# Designing a minibinder for a two-component response regulator

The target was a two-component response regulator from Methanoregulaceae.

Target sequence: MSSARILIVEDDDVIASLLEWRVKKLGYEVCGKAANGPDALDLVQNEEPSLVLLDIGLPGTLDGIETARRIRKISKASVVFVTGYSQGEIIDRAKTTYPDGFILKPFGDDDLRVGIELALH

Starting binder sequence: PSAKLDKILMEIVRLIVKIKKRGKKKITDKDVKELSKLKKEAIDEGDEDTSDELQEFISDLIEEYLLN

This is the structural model for those sequences.
């Protein structure tokens, strides 16, 4: 039985590498990393991930939220936001994409595992 | 696997990003000392089962983004 395939969307490549390492340590496959919305959409099409980890903190915050919205239109992949921010306005806007979850930074491996598992099942 | 370990790893990553933006030739003795301190703190915060993997990961990040 193959592990879930995770796409990471994060504009900073060093931060994306940390997320990838943590996701792999939990036993999931990382099928790609995208630094922007257009690349994320291409990888969703081509790699058919089970779940997309999407950092709300992408430059131009509307772009990250819009990216999630567009992913929903083209894929059944779960979308989980990762955020270092609990501001109501940003969270309320993100909720309009009907995400499968939020993971608040800083988080431990249990928070990440539980967040991914709940979103996938 | 703690929230404290996550914070330390994010500090390491942010410092690597900062040094990368200045250019590889501008790594200072202060940068090296700070990275070494944070790496030690991360290893100390991890458990015995993951300390070798943490050390390898942090070293690979530094090599890939600062030395390569």

All structures and binding outcomes described here were predicted by computation, and none was measured.

## Binder helices 1 and 3

The first design made the swap K7A in helix 1. The starting binder had no reliable placement on the target, so the partners of its Lys7 were unknown. The swap was predicted to be neutral and was dropped. The placement stayed uncertain, leaving no contacts to interpret.

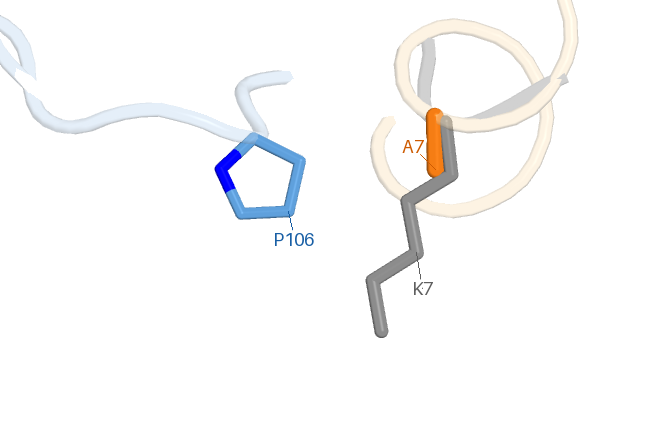
K7A is shown with target Pro106, with the old side chain in gray, the new one in orange and the target residue in blue. Here and below, any dashes link polar atoms that lie close in one sampled model; some don't hold up in repeat predictions, and the text doesn't count them.

F57L replaced Phe57 in binder helix 3, whose partners were also unknown. It was predicted to impair binding, and the starting design remained the running best. With neither version confidently placed, the structures offered no reason.

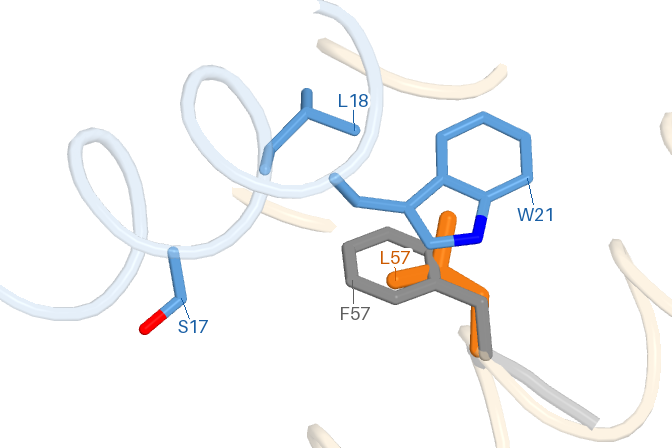
F57L is shown with target Ser17, Leu18 and Trp21.

T50E exchanged binder Thr50, likewise without assignable contacts, for glutamate. This was predicted to improve binding, and the design became the running best. The binder now had a credible position, but its Glu50 only grazed target Lys25. Attraction between their opposite charges may have helped, though so slight a contact was weak evidence.

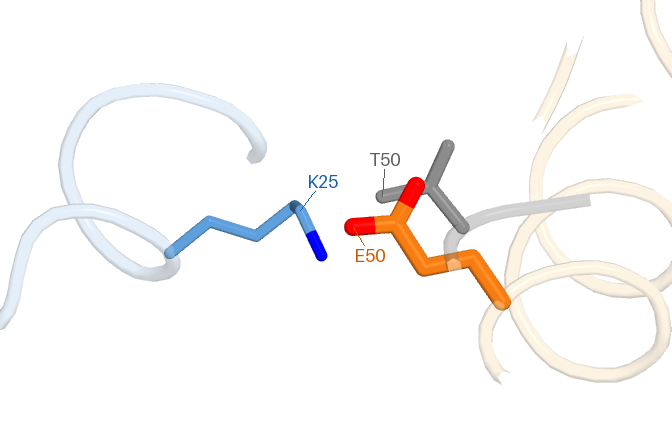
T50E is shown with target Lys25.

## The target surface around Val14 and Asp109

I16Y changed binder Ile16, which rested against target Val14. The swap was predicted to be strongly deleterious and was discarded. The binder could no longer be placed with confidence, perhaps because the bulky tyrosine ring did not fit where two aliphatic side chains had met.

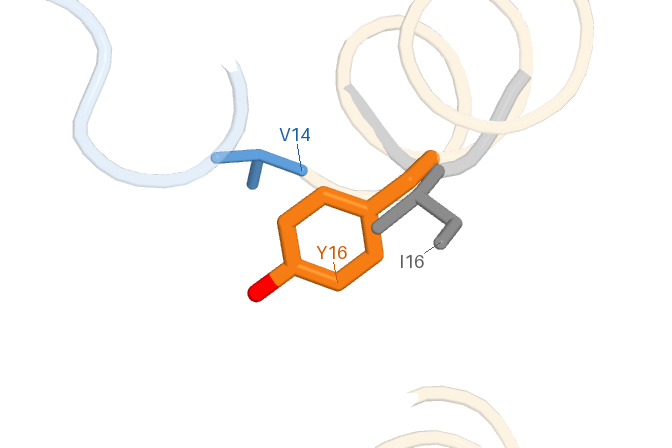
I16Y, overlaid on the earlier design's pose, is shown with target Val14.

The next design combined P1S and E53D. Binder Pro1 lay against target Asp109, while binder Glu53 formed a salt bridge with target Lys25. Together the swaps were predicted to boost binding greatly, and both were carried forward. Ser1 hydrogen-bonded with Asp109, including its backbone, and Asp53 kept the salt bridge. Binder Asp6 gained contact with target Phe107, and binder Met10 with target Lys105, although binder Glu50 came near the similarly charged Asp109. The new bonds may have anchored the chain's end, but neither swap was tested alone.

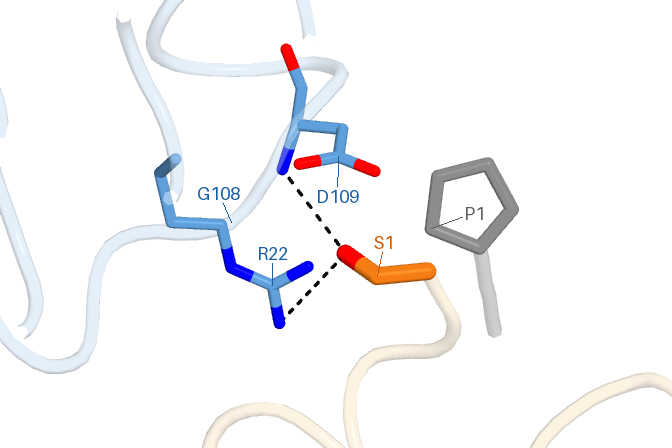
P1S is shown with target Arg22, Gly108 and Asp109.

V17Q replaced binder Val17, which touched target Asp12 and Val14. Predicted to be beneficial, it joined the running best. Gln17 kept both contacts and added hydrogen bonds to target Asp12 and Asp13, while binder Met10 reached target Ile15. An amide probably suited this acidic patch because it can donate hydrogen bonds, which valine's side chain cannot.

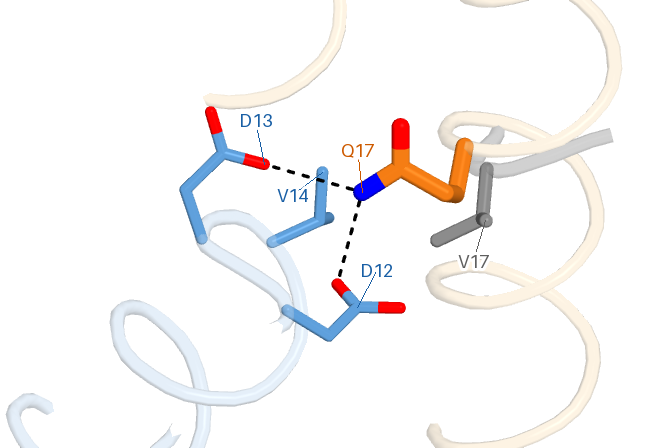
V17Q is shown with target Asp12, Asp13 and Val14.

E50D shortened binder Glu50, whose negative charge sat close to target Asp109. It was predicted to diminish binding sharply, so glutamate stayed. Asp50 only brushed target Lys25, binder Met10 lost target Phe107, and binder Gln17 lost its hydrogen bond to target Asp13. Since the charge was unchanged, glutamate's longer reach or greater preference for helices may have mattered.

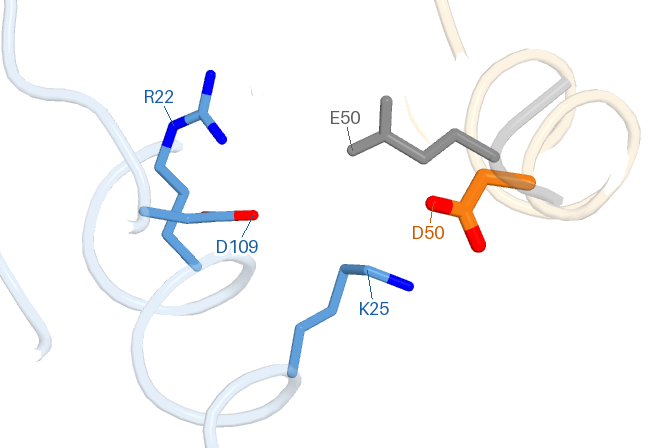
E50D is shown with target Arg22, Lys25 and Asp109.

## The target helix at Leu18 and Trp21

V13T and L54M were made together. Binder Val13 sat against target Val14 and Leu18, and binder Leu54 against target Trp21. The pair was predicted to impair binding severely, and neither was kept. Both new residues retained those partners, but contacts shifted elsewhere. Binder Met10 lost target Lys105 and Pro106, while binder Asp6 left target Gly108 and engaged Arg22 and the Phe107 backbone. A hydroxyl among hydrophobic side chains or a more flexible methionine could have been costly, but their effects could not be separated.

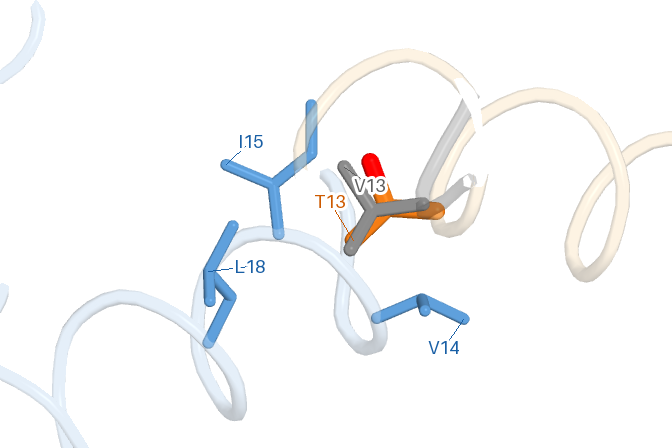
V13T is shown with target Val14, Ile15 and Leu18.

F57Q put an amide in place of binder Phe57, whose ring now lay across target Ser17, Leu18 and Trp21. This was predicted to be highly deleterious and was set aside. No dependable placement remained, suggesting that the ring's broad hydrophobic surface had helped seat the binder.

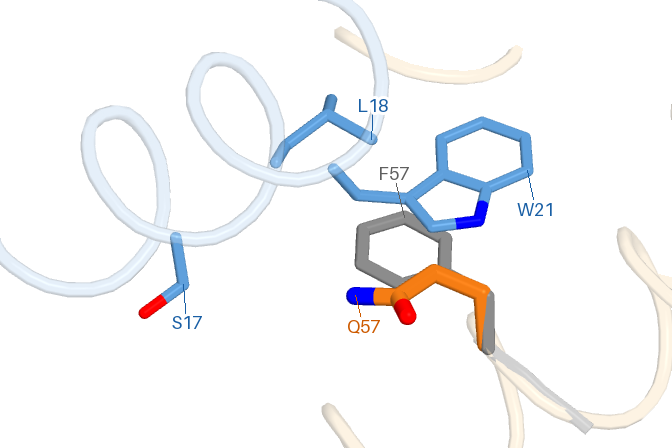
F57Q is shown with target Ser17, Leu18 and Trp21.

F57L was then tried on the running best, where Phe57 had those same partners. It was predicted to diminish binding greatly, and phenylalanine stayed. Leu57 reached only target Trp21, and binder Met10 lost target Lys105. Hydrophobic character alone was apparently insufficient, and the size and flat shape of the ring probably mattered too.

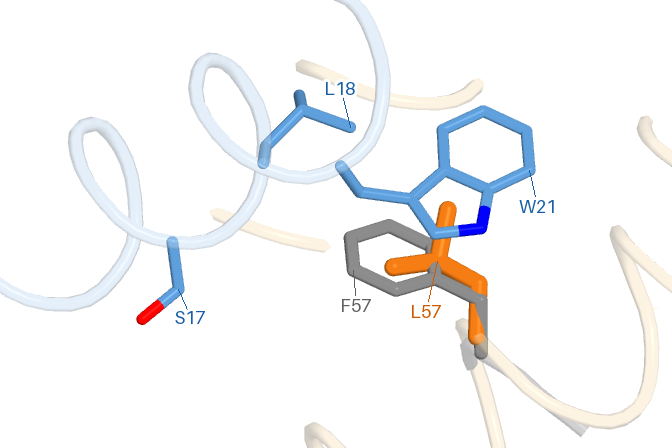
F57L is shown with target Ser17, Leu18 and Trp21.

## From target Asp12 along the helix

Q17K placed a positive charge at binder Gln17, which hydrogen-bonded to target Asp12 and Asp13 and touched Val14. The swap was predicted to impair binding markedly and was rejected. Lys17 formed a salt bridge with Asp12, but glutamine's hydrogen bonds were gone, and binder Met10 again lost target Lys105. The salt bridge may not have repaid the cost of drawing charged groups out of water.

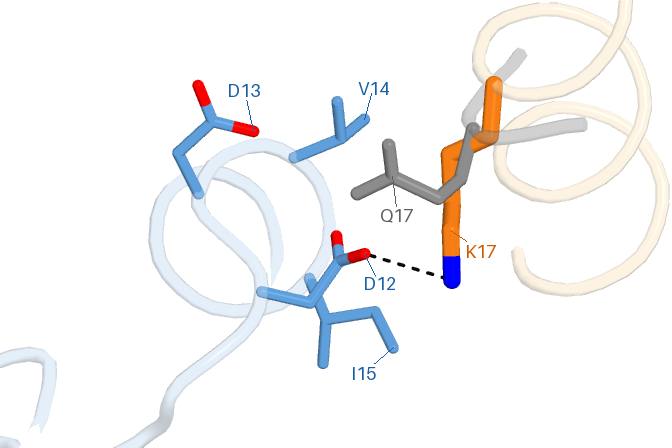
Q17K is shown with target Asp12, Asp13, Val14 and Ile15.

L54S replaced binder Leu54, which leaned on target Trp21. Serine was predicted to be strongly deleterious, leaving the running best unchanged. It scarcely reached the tryptophan, and was probably too small and polar to cover that ring.

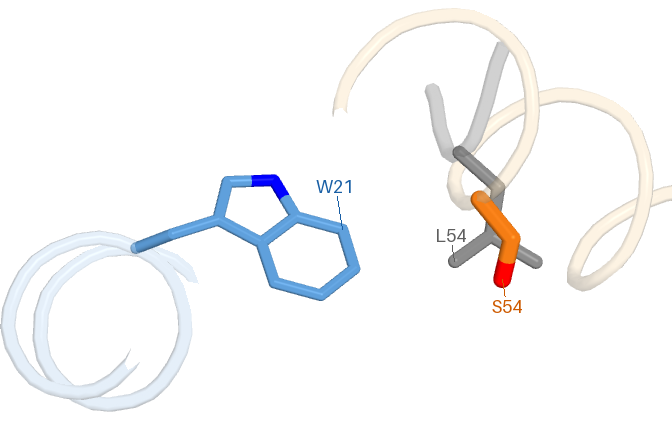
L54S is shown with target Trp21.

Y65F removed the hydroxyl from binder Tyr65, which touched target Asp13 and Val14 and hydrogen-bonded to target Ser17 and the Asp13 backbone. The change was predicted to diminish binding steeply and was not kept. Phe65 still touched these residues but made no hydrogen bonds, and binder Met10 lost target Ile15 and Lys105. The hydroxyl likely held this end of helix 3 in register.

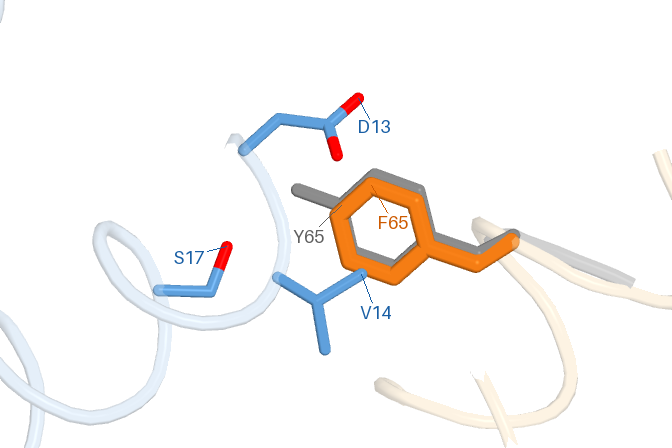
Y65F is shown with target Asp13, Val14 and Ser17.

Q17S shortened binder Gln17, the hydrogen-bond partner of target Asp12 and Asp13. It was predicted to improve binding and entered the running best. The new serine bonded to Asp12 and touched target Val14, so the bond to Asp13 appeared dispensable. A short side chain may have given up less freedom of motion on binding.

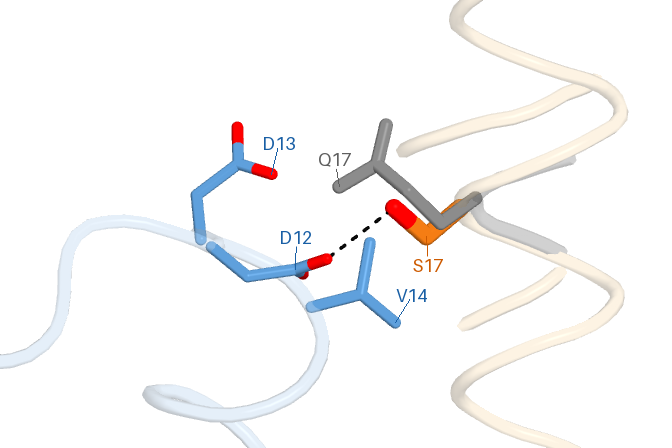
Q17S is shown with target Asp12, Asp13 and Val14.

## Charged edges of the interface

D6H changed binder Asp6, which formed a salt bridge with target Arg22 and lay against target Pro106 and Phe107. Histidine was predicted to impair binding greatly, so aspartate stayed. His6 kept these neighbors, but a hydrogen bond replaced the salt bridge. Binder Ser1 lost its bond to the target Asp109 backbone, and binder Met10 lost target Lys105 and Pro106 while gaining Leu18. The missing charge and extra bulk may have shifted helix 1.

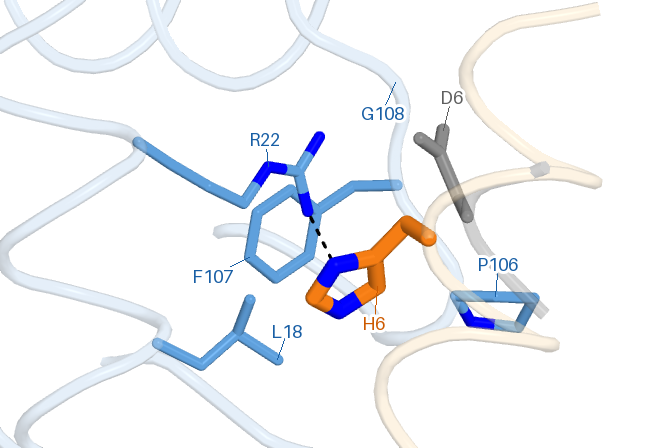
D6H is shown with target Leu18, Arg22, Pro106, Phe107 and Gly108.

D53Y replaced binder Asp53, by now only in glancing contact with target Trp21 and Lys25. It was predicted to be deleterious and was dropped. Tyr53 merely skimmed Trp21, and such faint contacts did not explain the result.

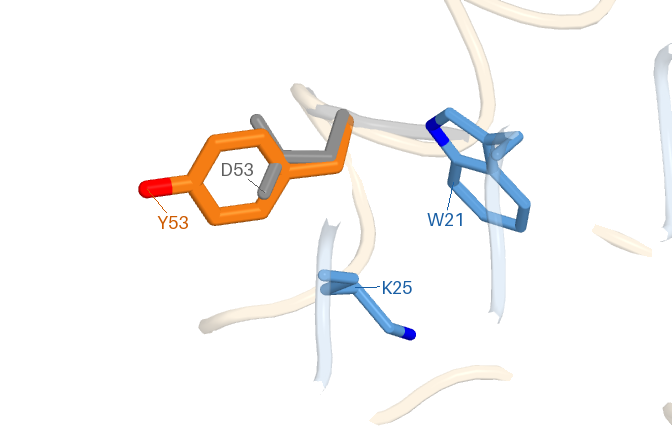
D53Y is shown with target Trp21 and Lys25.

Another design paired K7L with S17E. Binder Lys7 hardly reached target Pro106, while binder Ser17 hydrogen-bonded to target Asp12 and touched Val14. The pair was predicted to diminish binding substantially, and neither swap was retained. Leu7 settled against Pro106, but binder Met10 lost that residue and target Lys105. Glu17 brought a negative charge beside target Asp12 and Asp13. Repulsion was a plausible cause, although a contribution from K7L could not be excluded.

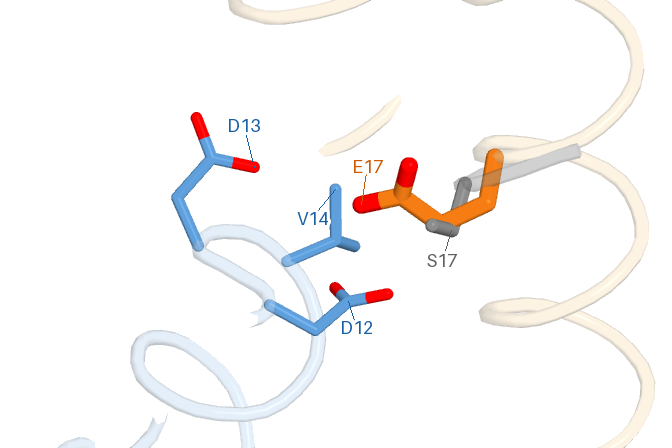
S17E is shown with target Asp12, Asp13 and Val14.

## The whole interface

The best design overall carried P1S, V17S, T50E and E53D. It had a confidently modelled interface and was predicted to bind far better than the start.

Final binder sequence: SSAKLDKILMEIVRLISKIKKRGKKKITDKDVKELSKLKKEAIDEGDEDESDDLQEFISDLIEEYLLN

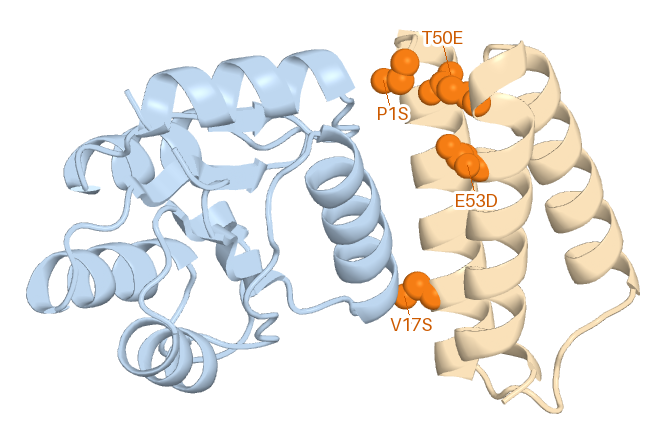
The final complex is shown with the target in pale blue, the binder in pale orange and the side chains that differ from the start as orange spheres.

The predictions favored hydrophobic cover for target Val14, Ile15, Leu18 and Trp21. On the binder, that meant an aromatic ring at position 57, leucine at 54 and isoleucine at 16. Binder Leu9, Met10, Val13 and Leu61 completed this surface, though none was tested alone. Met10 also reached the target loop from Lys105 to Phe107, and lost part of that contact in many disfavored designs.

Around this core, the predictions favored specific polar groups on the binder: a small, uncharged hydrogen-bond donor at 17 for target Asp12, aspartate at 6 for target Arg22, and tyrosine's hydroxyl at 65 for target Asp13 and Ser17. Glutamate was preferred at 50 for unclear reasons, and Ser1 and Asp53 were favored as a pair. Binder Lys20 and Lys21, never varied, formed salt bridges with target Asp13 and Asp12, respectively.

The predictions argued against a smaller side chain at binder position 57, a small polar one at 54, tyrosine at 16 or 53, and removal of the charge at 6 or the hydroxyl at 65. They also disfavored lysine at 17, despite its salt bridge, and probably glutamate there as well.